# Nanobody mutations against a DUF4402 domain-containing protein

The target is a DUF4402 domain-containing protein from Oxalobacteraceae.

Target sequence: MIKALLTLALGASTAAAAAAPSPLQHIRIDAGGVDVELIDVPPDTPPELSYRAQGTCQPEVEITTVGEVLQARHLKSCHGKGDHEGTVFTLRLSAQSSFSLELGAGGVRISGGMAQYKRIDLAVKVGGIHNHRRDLALERRRPFLVGAAASLQRDTGEQAMQVALTYGGISLY

Starting nanobody sequence: QLQLVESGGGLVQAGGSMRLSCAASRNIVIDDMGWHRQAPGKQRELVAKIFASFTDYADSVKGRFTISRDNTKNTVYLQMNSLKVEDTAVYYCAALDAADDKLYWGQGTQVTVSS

Predicted complex (target, then binder):
Amino acid sequence: MIKALLTLALGASTAAAAAAPSPLQHIRIDAGGVDVELIDVPPDTPPELSYRAQGTCQPEVEITTVGEVLQARHLKSCHGKGDHEGTVFTLRLSAQSSFSLELGAGGVRISGGMAQYKRIDLAVKVGGIHNHRRDLALERRRPFLVGAAASLQRDTGEQAMQVALTYGGISLY
Amino acid sequence: QLQLVESGGGLVQAGGSMRLSCAASRNIVIDDMGWHRQAPGKQRELVAKIFASFTDYADSVKGRFTISRDNTKNTVYLQMNSLKVEDTAVYYCAALDAADDKLYWGQGTQVTVSS
Repeated sequence: MIKALLTLALGASTAAAAAAPSPLQHIRIDAGGVDVELIDVPPDTPPELSYRAQGTCQPEVEITTVGEVLQARHLKSCHGKGDHEGTVFTLRLSAQSSFSLELGAGGVRISGGMAQYKRIDLAVKVGGIHNHRRDLALERRRPFLVGAAASLQRDTGEQAMQVALTYGGISLY
Repeated sequence: QLQLVESGGGLVQAGGSMRLSCAASRNIVIDDMGWHRQAPGKQRELVAKIFASFTDYADSVKGRFTISRDNTKNTVYLQMNSLKVEDTAVYYCAALDAADDKLYWGQGTQVTVSS
């Protein structure tokens, strides 16, 4: 997303100094798999949320902004229609933006640049957290009987990432 | 580090309604939030709790109380309907901070239900 880079007409990305903390972008998804892609674009680039069917059943999803919350809500769910049926969301966010994601049931996979995150907080009430990245030292906690939490606090970056999941798993790649 | 401030308590007649608010000093998306109460001479008891889409209630308040939250305002609410004299208590907001595994409490707000 280059349309917000008004200072560079020749395609060079902005070499931003340490950006000020961005306002927290709030995303709420009722259910499904969520692929979060953190991309190298300006922090004021709007989040993009899209979805696809995972199988032959076609879900119907309403994506709206209510107040300051970007929400996805199923009007027709493919849950229980067979194995491999469901909804996969793609959430594209600036790697220089702060965000919170709430998901009821499913899984969250997060990839892309995380160098700008001073704070990362992940919590799953029932399920687990899997960190596949070597550049992040997450401190694990077990605040819930069958769940997990993991956090990072460091001196570099200015942004925050918060992910809360009731049922399922959060994976960092 | 997390600070919680309750408001909205006061005097109400039995059968009435009241809404309590709990303002948090930071975002509470990853926290297990709840309301507790302590009547005179009794132990503090859980009233309601909320995490993401999950809510749970004490049997004594089911159907009458509703916990909710607005993460854009870092605020948790307790809507109390059909109040009874036995609901008279100091109501406390609580948060279990998943990142440090510590329980944080507000100062409490008095709710008094008169007959």

All structures and binding outcomes here are computed predictions, not measurements.

## I30V

In the binder's CDR1 loop, Ile30 rests against the target's Asp121 and Ala123. How would you describe the impact of I30V on binding?

Result: Positive, the prediction says. Val30 keeps both contacts and adds the target's Leu122 and Gln162, perhaps because a shorter branched side chain sits closer to these strands. I30V enters the parent sequence, on which the next mutant is built.

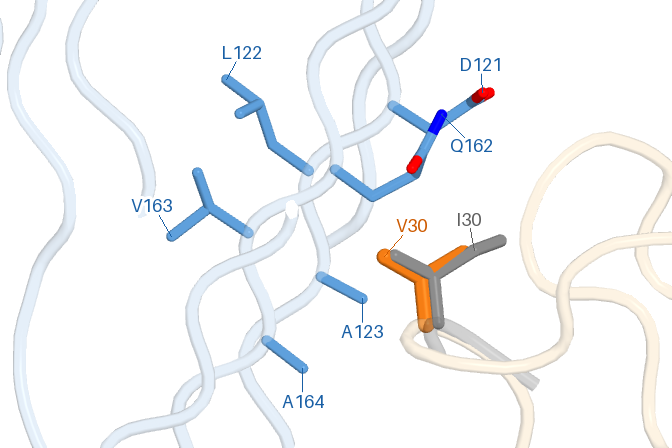
I30V near the target's Asp121, Leu122, Ala123 and Gln162, with the old side chain gray, the new one orange and target residues blue. Here and below, any dashes link polar atoms that lie close in one sampled model; the text follows the consensus of the predictions, so the two can differ.

## F51R and F54M

In CDR2, Phe51 lies against the target's Ala123, Lys125, Phe144, Ala164 and Thr166, while the binder's Phe54 also meets Lys125 and Thr166. What is the binding consequence of F51R with F54M?

Result: Greatly reduced predicted binding. The mutant cannot be placed reliably on the target, so the parent sequence stays. Arginine plausibly suits neither a largely nonpolar patch nor the positive Lys125, though either mutation could contribute.

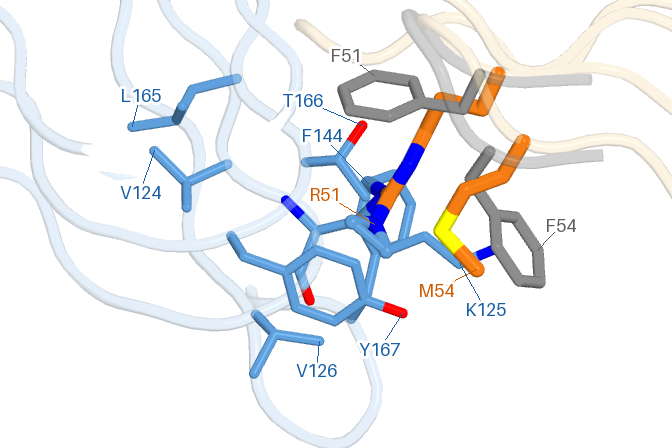
F51R and F54M with the target's Lys125, Phe144 and Thr166.

## A52L and S53G

Ala52 in CDR2 only grazes the target's Glu102, Leu103, Ala164 and Thr166. The binder's Ser53 hydrogen-bonds to that threonine through both backbone and side chain. Does A52L with S53G help, hurt or make no difference?

Result: It is predicted to hurt badly, and the pair is dropped. No dependable binding arrangement emerges. Leucine may be too large for the space, while glycine removes a hydroxyl and may loosen the loop.

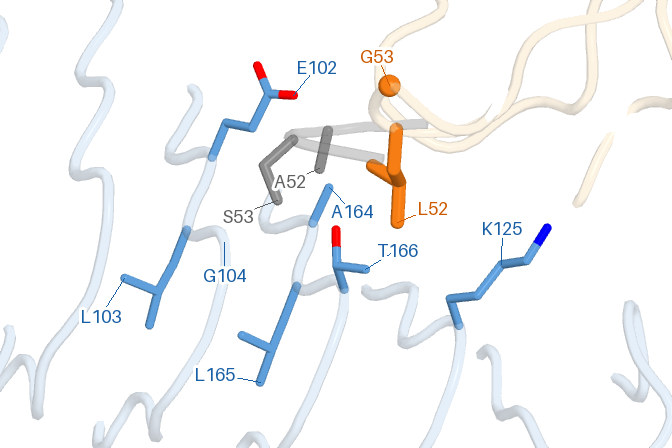
A52L and S53G with the target's Glu102, Leu103, Ala164 and Thr166.

## F54S and A98V

The binder's Phe54 leans on the target's Lys125 and Thr166. Ala98, in CDR3, just brushes the target's Ala123, Arg141, Pro143 and Ala149. Does binding drop with F54S and A98V?

Result: No, predicted binding climbs sharply. Ser54 touches and hydrogen-bonds to Lys125, although the binder's Asp32 loses its salt bridge to that lysine. Val98 nestles against the target's Pro143, Phe144 and Ala149, probably filling a hydrophobic space that alanine hardly reaches. Both mutations join the parent sequence.

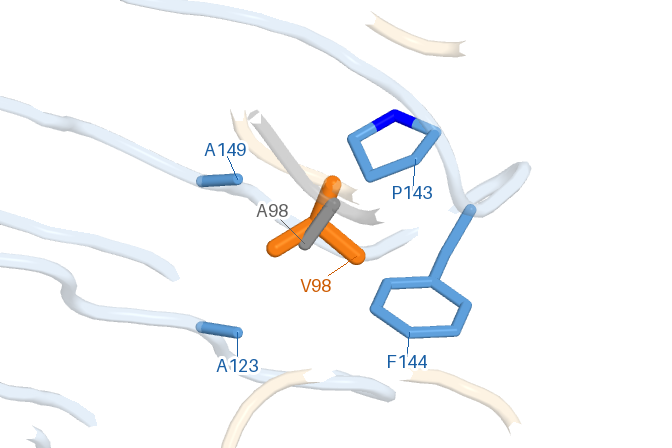
A98V with the target's Pro143, Phe144 and Ala149.

## S54E and A99F

The binder's Ser54 hydrogen-bonds to the target's Lys125, and Ala99 in CDR3 has a backbone hydrogen bond to the target's Arg141. Is S54E with A99F favourable or unfavourable for binding?

Result: Unfavourable in the prediction, so neither is kept. Glu54 forms a salt bridge with Lys125, and Phe99 adds packing against the target's Asp121 and Ser151. Elsewhere, the binder's Asp32 regains its salt bridge and its Asn27 hydrogen-bonds to the target's Gln162. Two costs may outweigh these gains: the binder's Ser53 loses its bonds to the target's Thr166, and the binder's Lys49 approaches the like-charged Lys125.

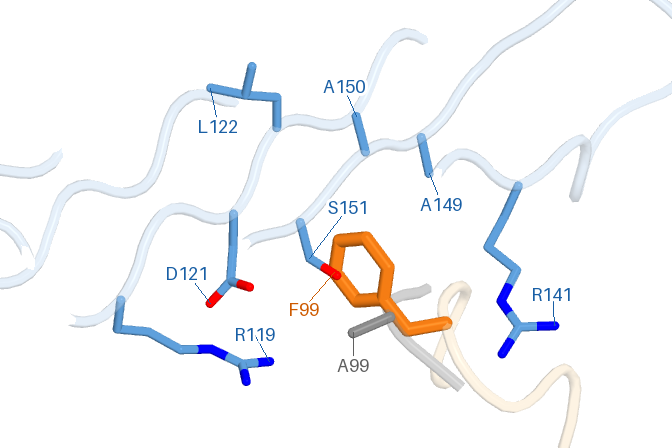
A99F with the target's Asp121, Arg141 and Ser151.

## A99G

The binder's Ala99 holds the target's Arg141 through a backbone hydrogen bond. How would you describe the impact of removing its methyl group with A99G?

Result: Most likely negative for modelled binding, and alanine stays. The backbone bond survives, but the binder's Val98 slips off the target's Pro143 and Phe144. Glycine's flexibility may leave its neighbour less firmly positioned.

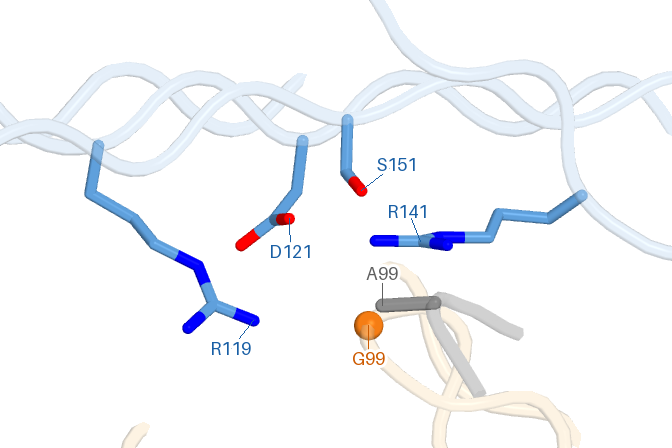
A99G with the target's Asp121, Arg141 and Ser151.

## V30I and V98A

The binder's Val30 now contacts the target's Asp121, Ala123, Gln162 and Val163, while Val98 in CDR3 covers the target's Pro143, Phe144 and Ala149. What follows for binding when V30I and V98A restore the starting residues?

Result: Much weaker computed binding, so both valines remain. Ile30 keeps only Asp121 and Ala123, Ala98 keeps only Pro143, and the binder's Ser53 and Ser54 lose their hydrogen bonds. F54S is still present, so it evidently cannot deliver the earlier gains alone.

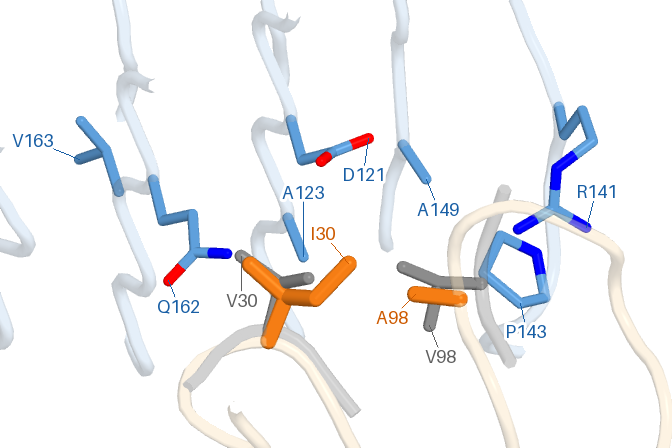
V30I and V98A with the target's Asp121, Ala123, Pro143 and Gln162.

## S54G and A99F

The binder's Ser54 offers its hydroxyl to the target's Lys125, and Ala99 in CDR3 makes a backbone bond to the target's Arg141. Would you rate S54G with A99F as helpful, harmful or neutral?

Result: Very harmful to predicted binding, and the parent sequence stands. The modelled complex is too uncertain for contacts to explain why. Losing the hydroxyl while adding a bulky ring may unsettle both loops.

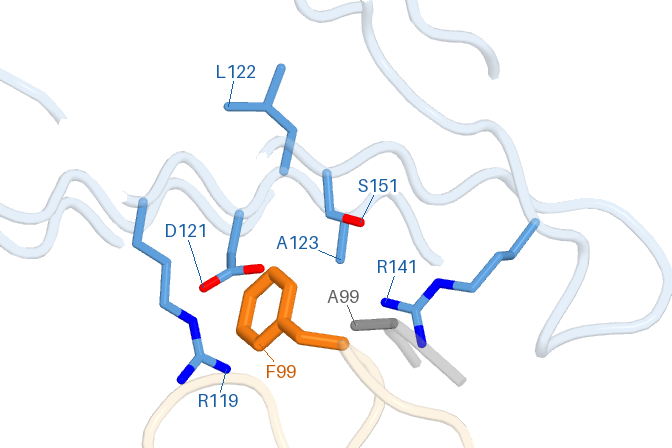
A99F with the target's Arg119, Asp121, Arg141 and Ser151.

## A52Y and A99Y

The binder's Ala52 sits lightly by the target's Glu102, Leu103, Ala164 and Thr166, while Ala99 in CDR3 bonds to the target's Arg141. Does binding drop with A52Y and A99Y?

Result: Yes, it is expected to drop steeply, and neither mutation is kept. The nanobody finds no convincing position on the target. One or both sites probably lack room for tyrosine.

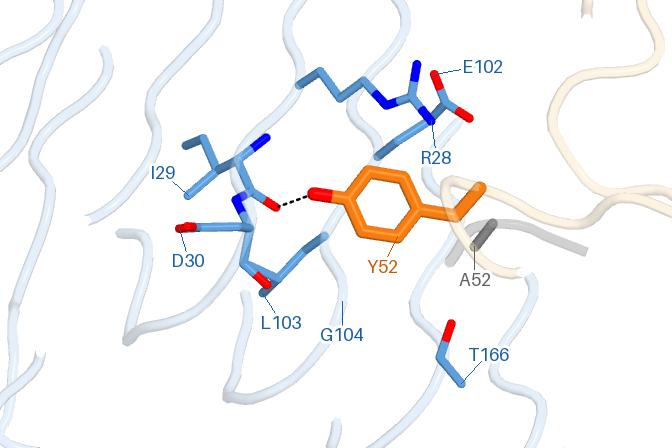
A52Y with the target's Arg28, Glu102, Leu103 and Thr166.

## A99S

A99S adds a hydroxyl to the binder's Ala99, the backbone partner of the target's Arg141. Is it favourable or unfavourable?

Result: Neither; it looks neutral in the prediction, and the parent sequence keeps alanine. Ser99 preserves the backbone bond. The binder's Val98 loses the target's Phe144 while the binder's Leu96 gains the target's Pro143, possibly an even trade.

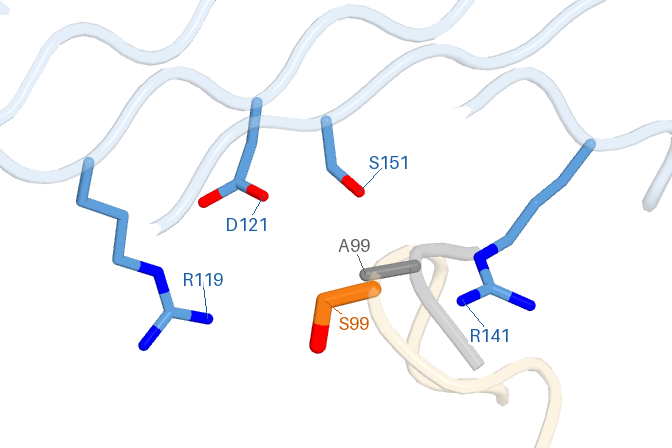
A99S with the target's Asp121, Arg141 and Ser151.

## S53G and V98A

Ser53 in CDR2 hydrogen-bonds to the target's Thr166, and Val98 in CDR3 fits against the target's Pro143, Phe144 and Ala149. How would you describe the impact of S53G with V98A?

Result: Negative, by prediction, so both are discarded. Gly53 loses the Thr166 bonds and merely skims the target's Glu102, Ala98 makes only faint contact, and the binder's Ser54 loses its hydrogen bond. Trimming these side chains probably costs both polar and nonpolar anchoring.

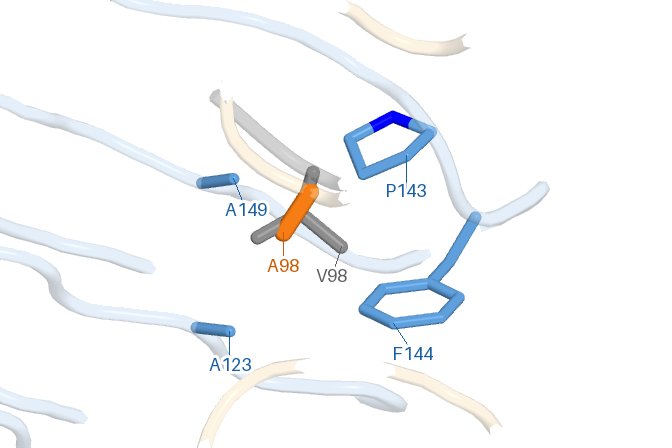
V98A with the target's Pro143, Phe144 and Ala149.

## F51I and D56S

In CDR2, Phe51 spans the target's Ala123, Lys125, Phe144 and Ala164, and the binder's Asp56 forms a salt bridge with that lysine. What is the binding consequence of F51I with D56S?

Result: Sharply reduced predicted binding, with no trustworthy placement of the binder. The parent sequence is unchanged. Isoleucine may be a poor substitute for the flat ring, though removing the charge at position 56 could matter too.

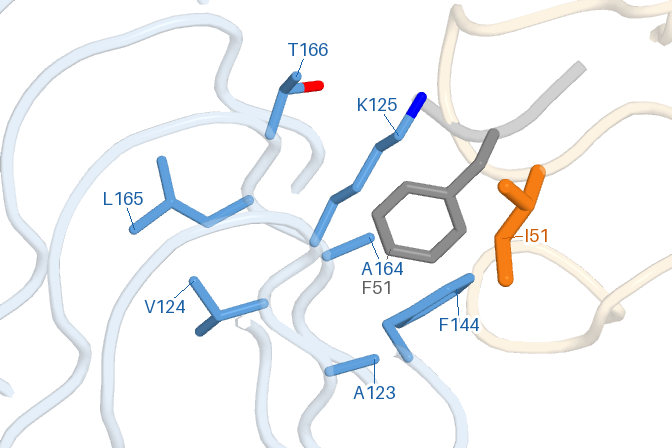
F51I with the target's Ala123, Lys125, Phe144 and Ala164.

## S54E and A99E

The binder's Ser54 and Ala99 hydrogen-bond to the target's Lys125 and Arg141, respectively. Does adding negative charge through S54E and A99E help, hurt or do nothing?

Result: It hurts modelled binding greatly, and neither is carried forward. Glu54 touches the target's Thr166 without pairing with Lys125. Glu99 forms a salt bridge with the target's Arg119 but lies near the target's Asp121, which probably repels it. The binder's Val30 and Val98 also lose some packing, and its Ser53 loses the backbone bond.

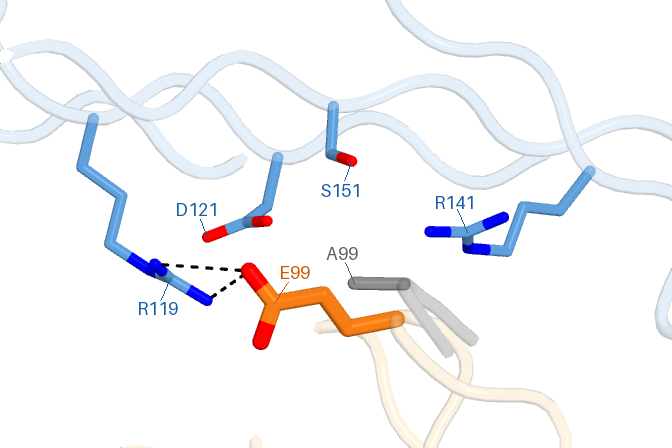
A99E with the target's Arg119, Asp121 and Arg141.

## V29L and F51Y

Val29 in CDR1 touches the target's Ser100 and Gln162. Phe51 in CDR2 sits among the target's Ala123, Lys125, Phe144 and Ala164. Does binding drop with V29L and F51Y?

Result: Yes, predicted binding falls a long way, and the mutant is set aside. The binder shifts, neither new residue holds a steady contact, and its Ser53 and framework Asn71 lose their hydrogen bonds to the target's Thr166 and Glu102. At least one site seems too snug for even a modest enlargement.

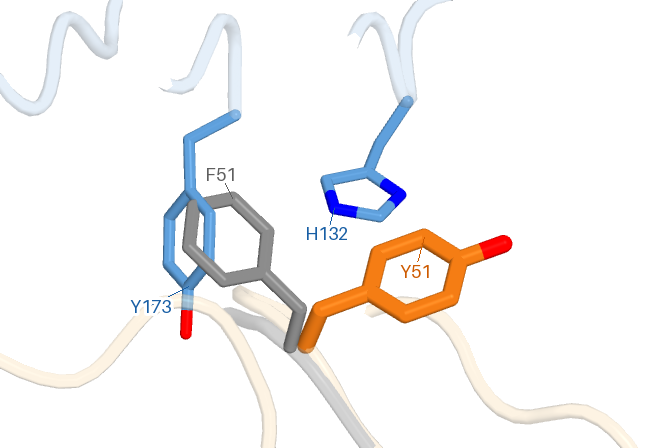
F51Y with the target's His132 and Tyr173, the old binder laid onto the new pose.

## D32E and A99V

Asp32 in CDR1 touches the target's Phe144, and Ala99 in CDR3 has its backbone bond to the target's Arg141. Is D32E with A99V favourable or unfavourable?

Result: Favourable for predicted binding, and both join the parent sequence. Glu32 keeps Phe144 and forms a salt bridge with the target's Lys125, probably thanks to its longer reach. Val99 retains the backbone bond and meets the target's Asp121 and Ser151, as phenylalanine does, but with less bulk. The binder's Asn27 also gains a hydrogen bond to the target's Gln162. Neither mutation can be credited alone.

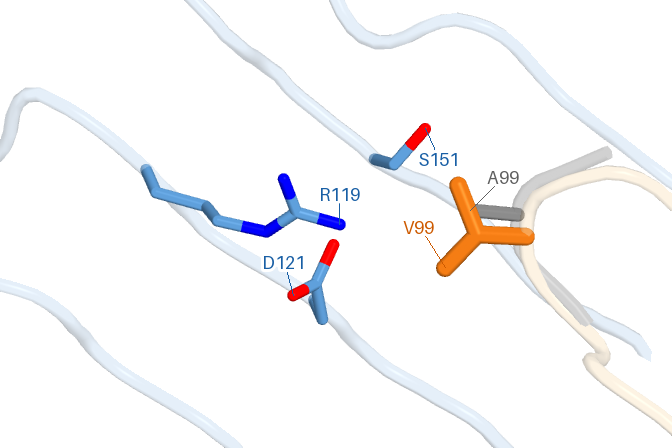
A99V with the target's Arg119, Asp121 and Ser151.

## The best design

The top-ranked design carries I30V, D32E, F54S, A98V and A99V. Its interface is confidently modelled, and it is predicted to bind far better than the starting nanobody.

Its sequence: QLQLVESGGGLVQAGGSMRLSCAASRNIVVDEMGWHRQAPGKQRELVAKIFASSTDYADSVKGRFTISRDNTKNTVYLQMNSLKVEDTAVYYCAALDVVDDKLYWGQGTQVTVSS

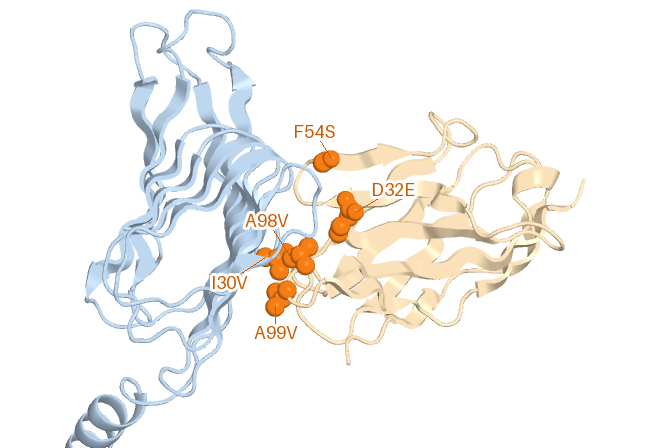
The whole final complex, with the target pale blue, the binder pale orange and side chains that differ from the start as orange spheres.

## What does this target want from a binder?

The predictions favour compact, branched hydrophobic side chains at binder positions 30, 98 and 99. Val30 meets the target's Asp121 and Gln162, Val98 its Pro143, Phe144 and Ala149, and Val99 its Asp121 and Ser151.

Around the target's Lys125, they favour phenylalanine at binder position 51, with Glu32 supplying a salt bridge and Ser54 a hydrogen bond. They also favour keeping the binder's Val29, a small Ala52, and the hydrogen bonds from Ser53 and Asn71 to the target's Thr166 and Glu102.

They argue against glycine at binder position 99. Replacing Phe51, enlarging Ala52, returning to alanine at 98, and placing glycine at 53 or 54, glutamate at 54 or 99, or an aromatic ring at 99 also look unwise, although that evidence comes only from paired mutations.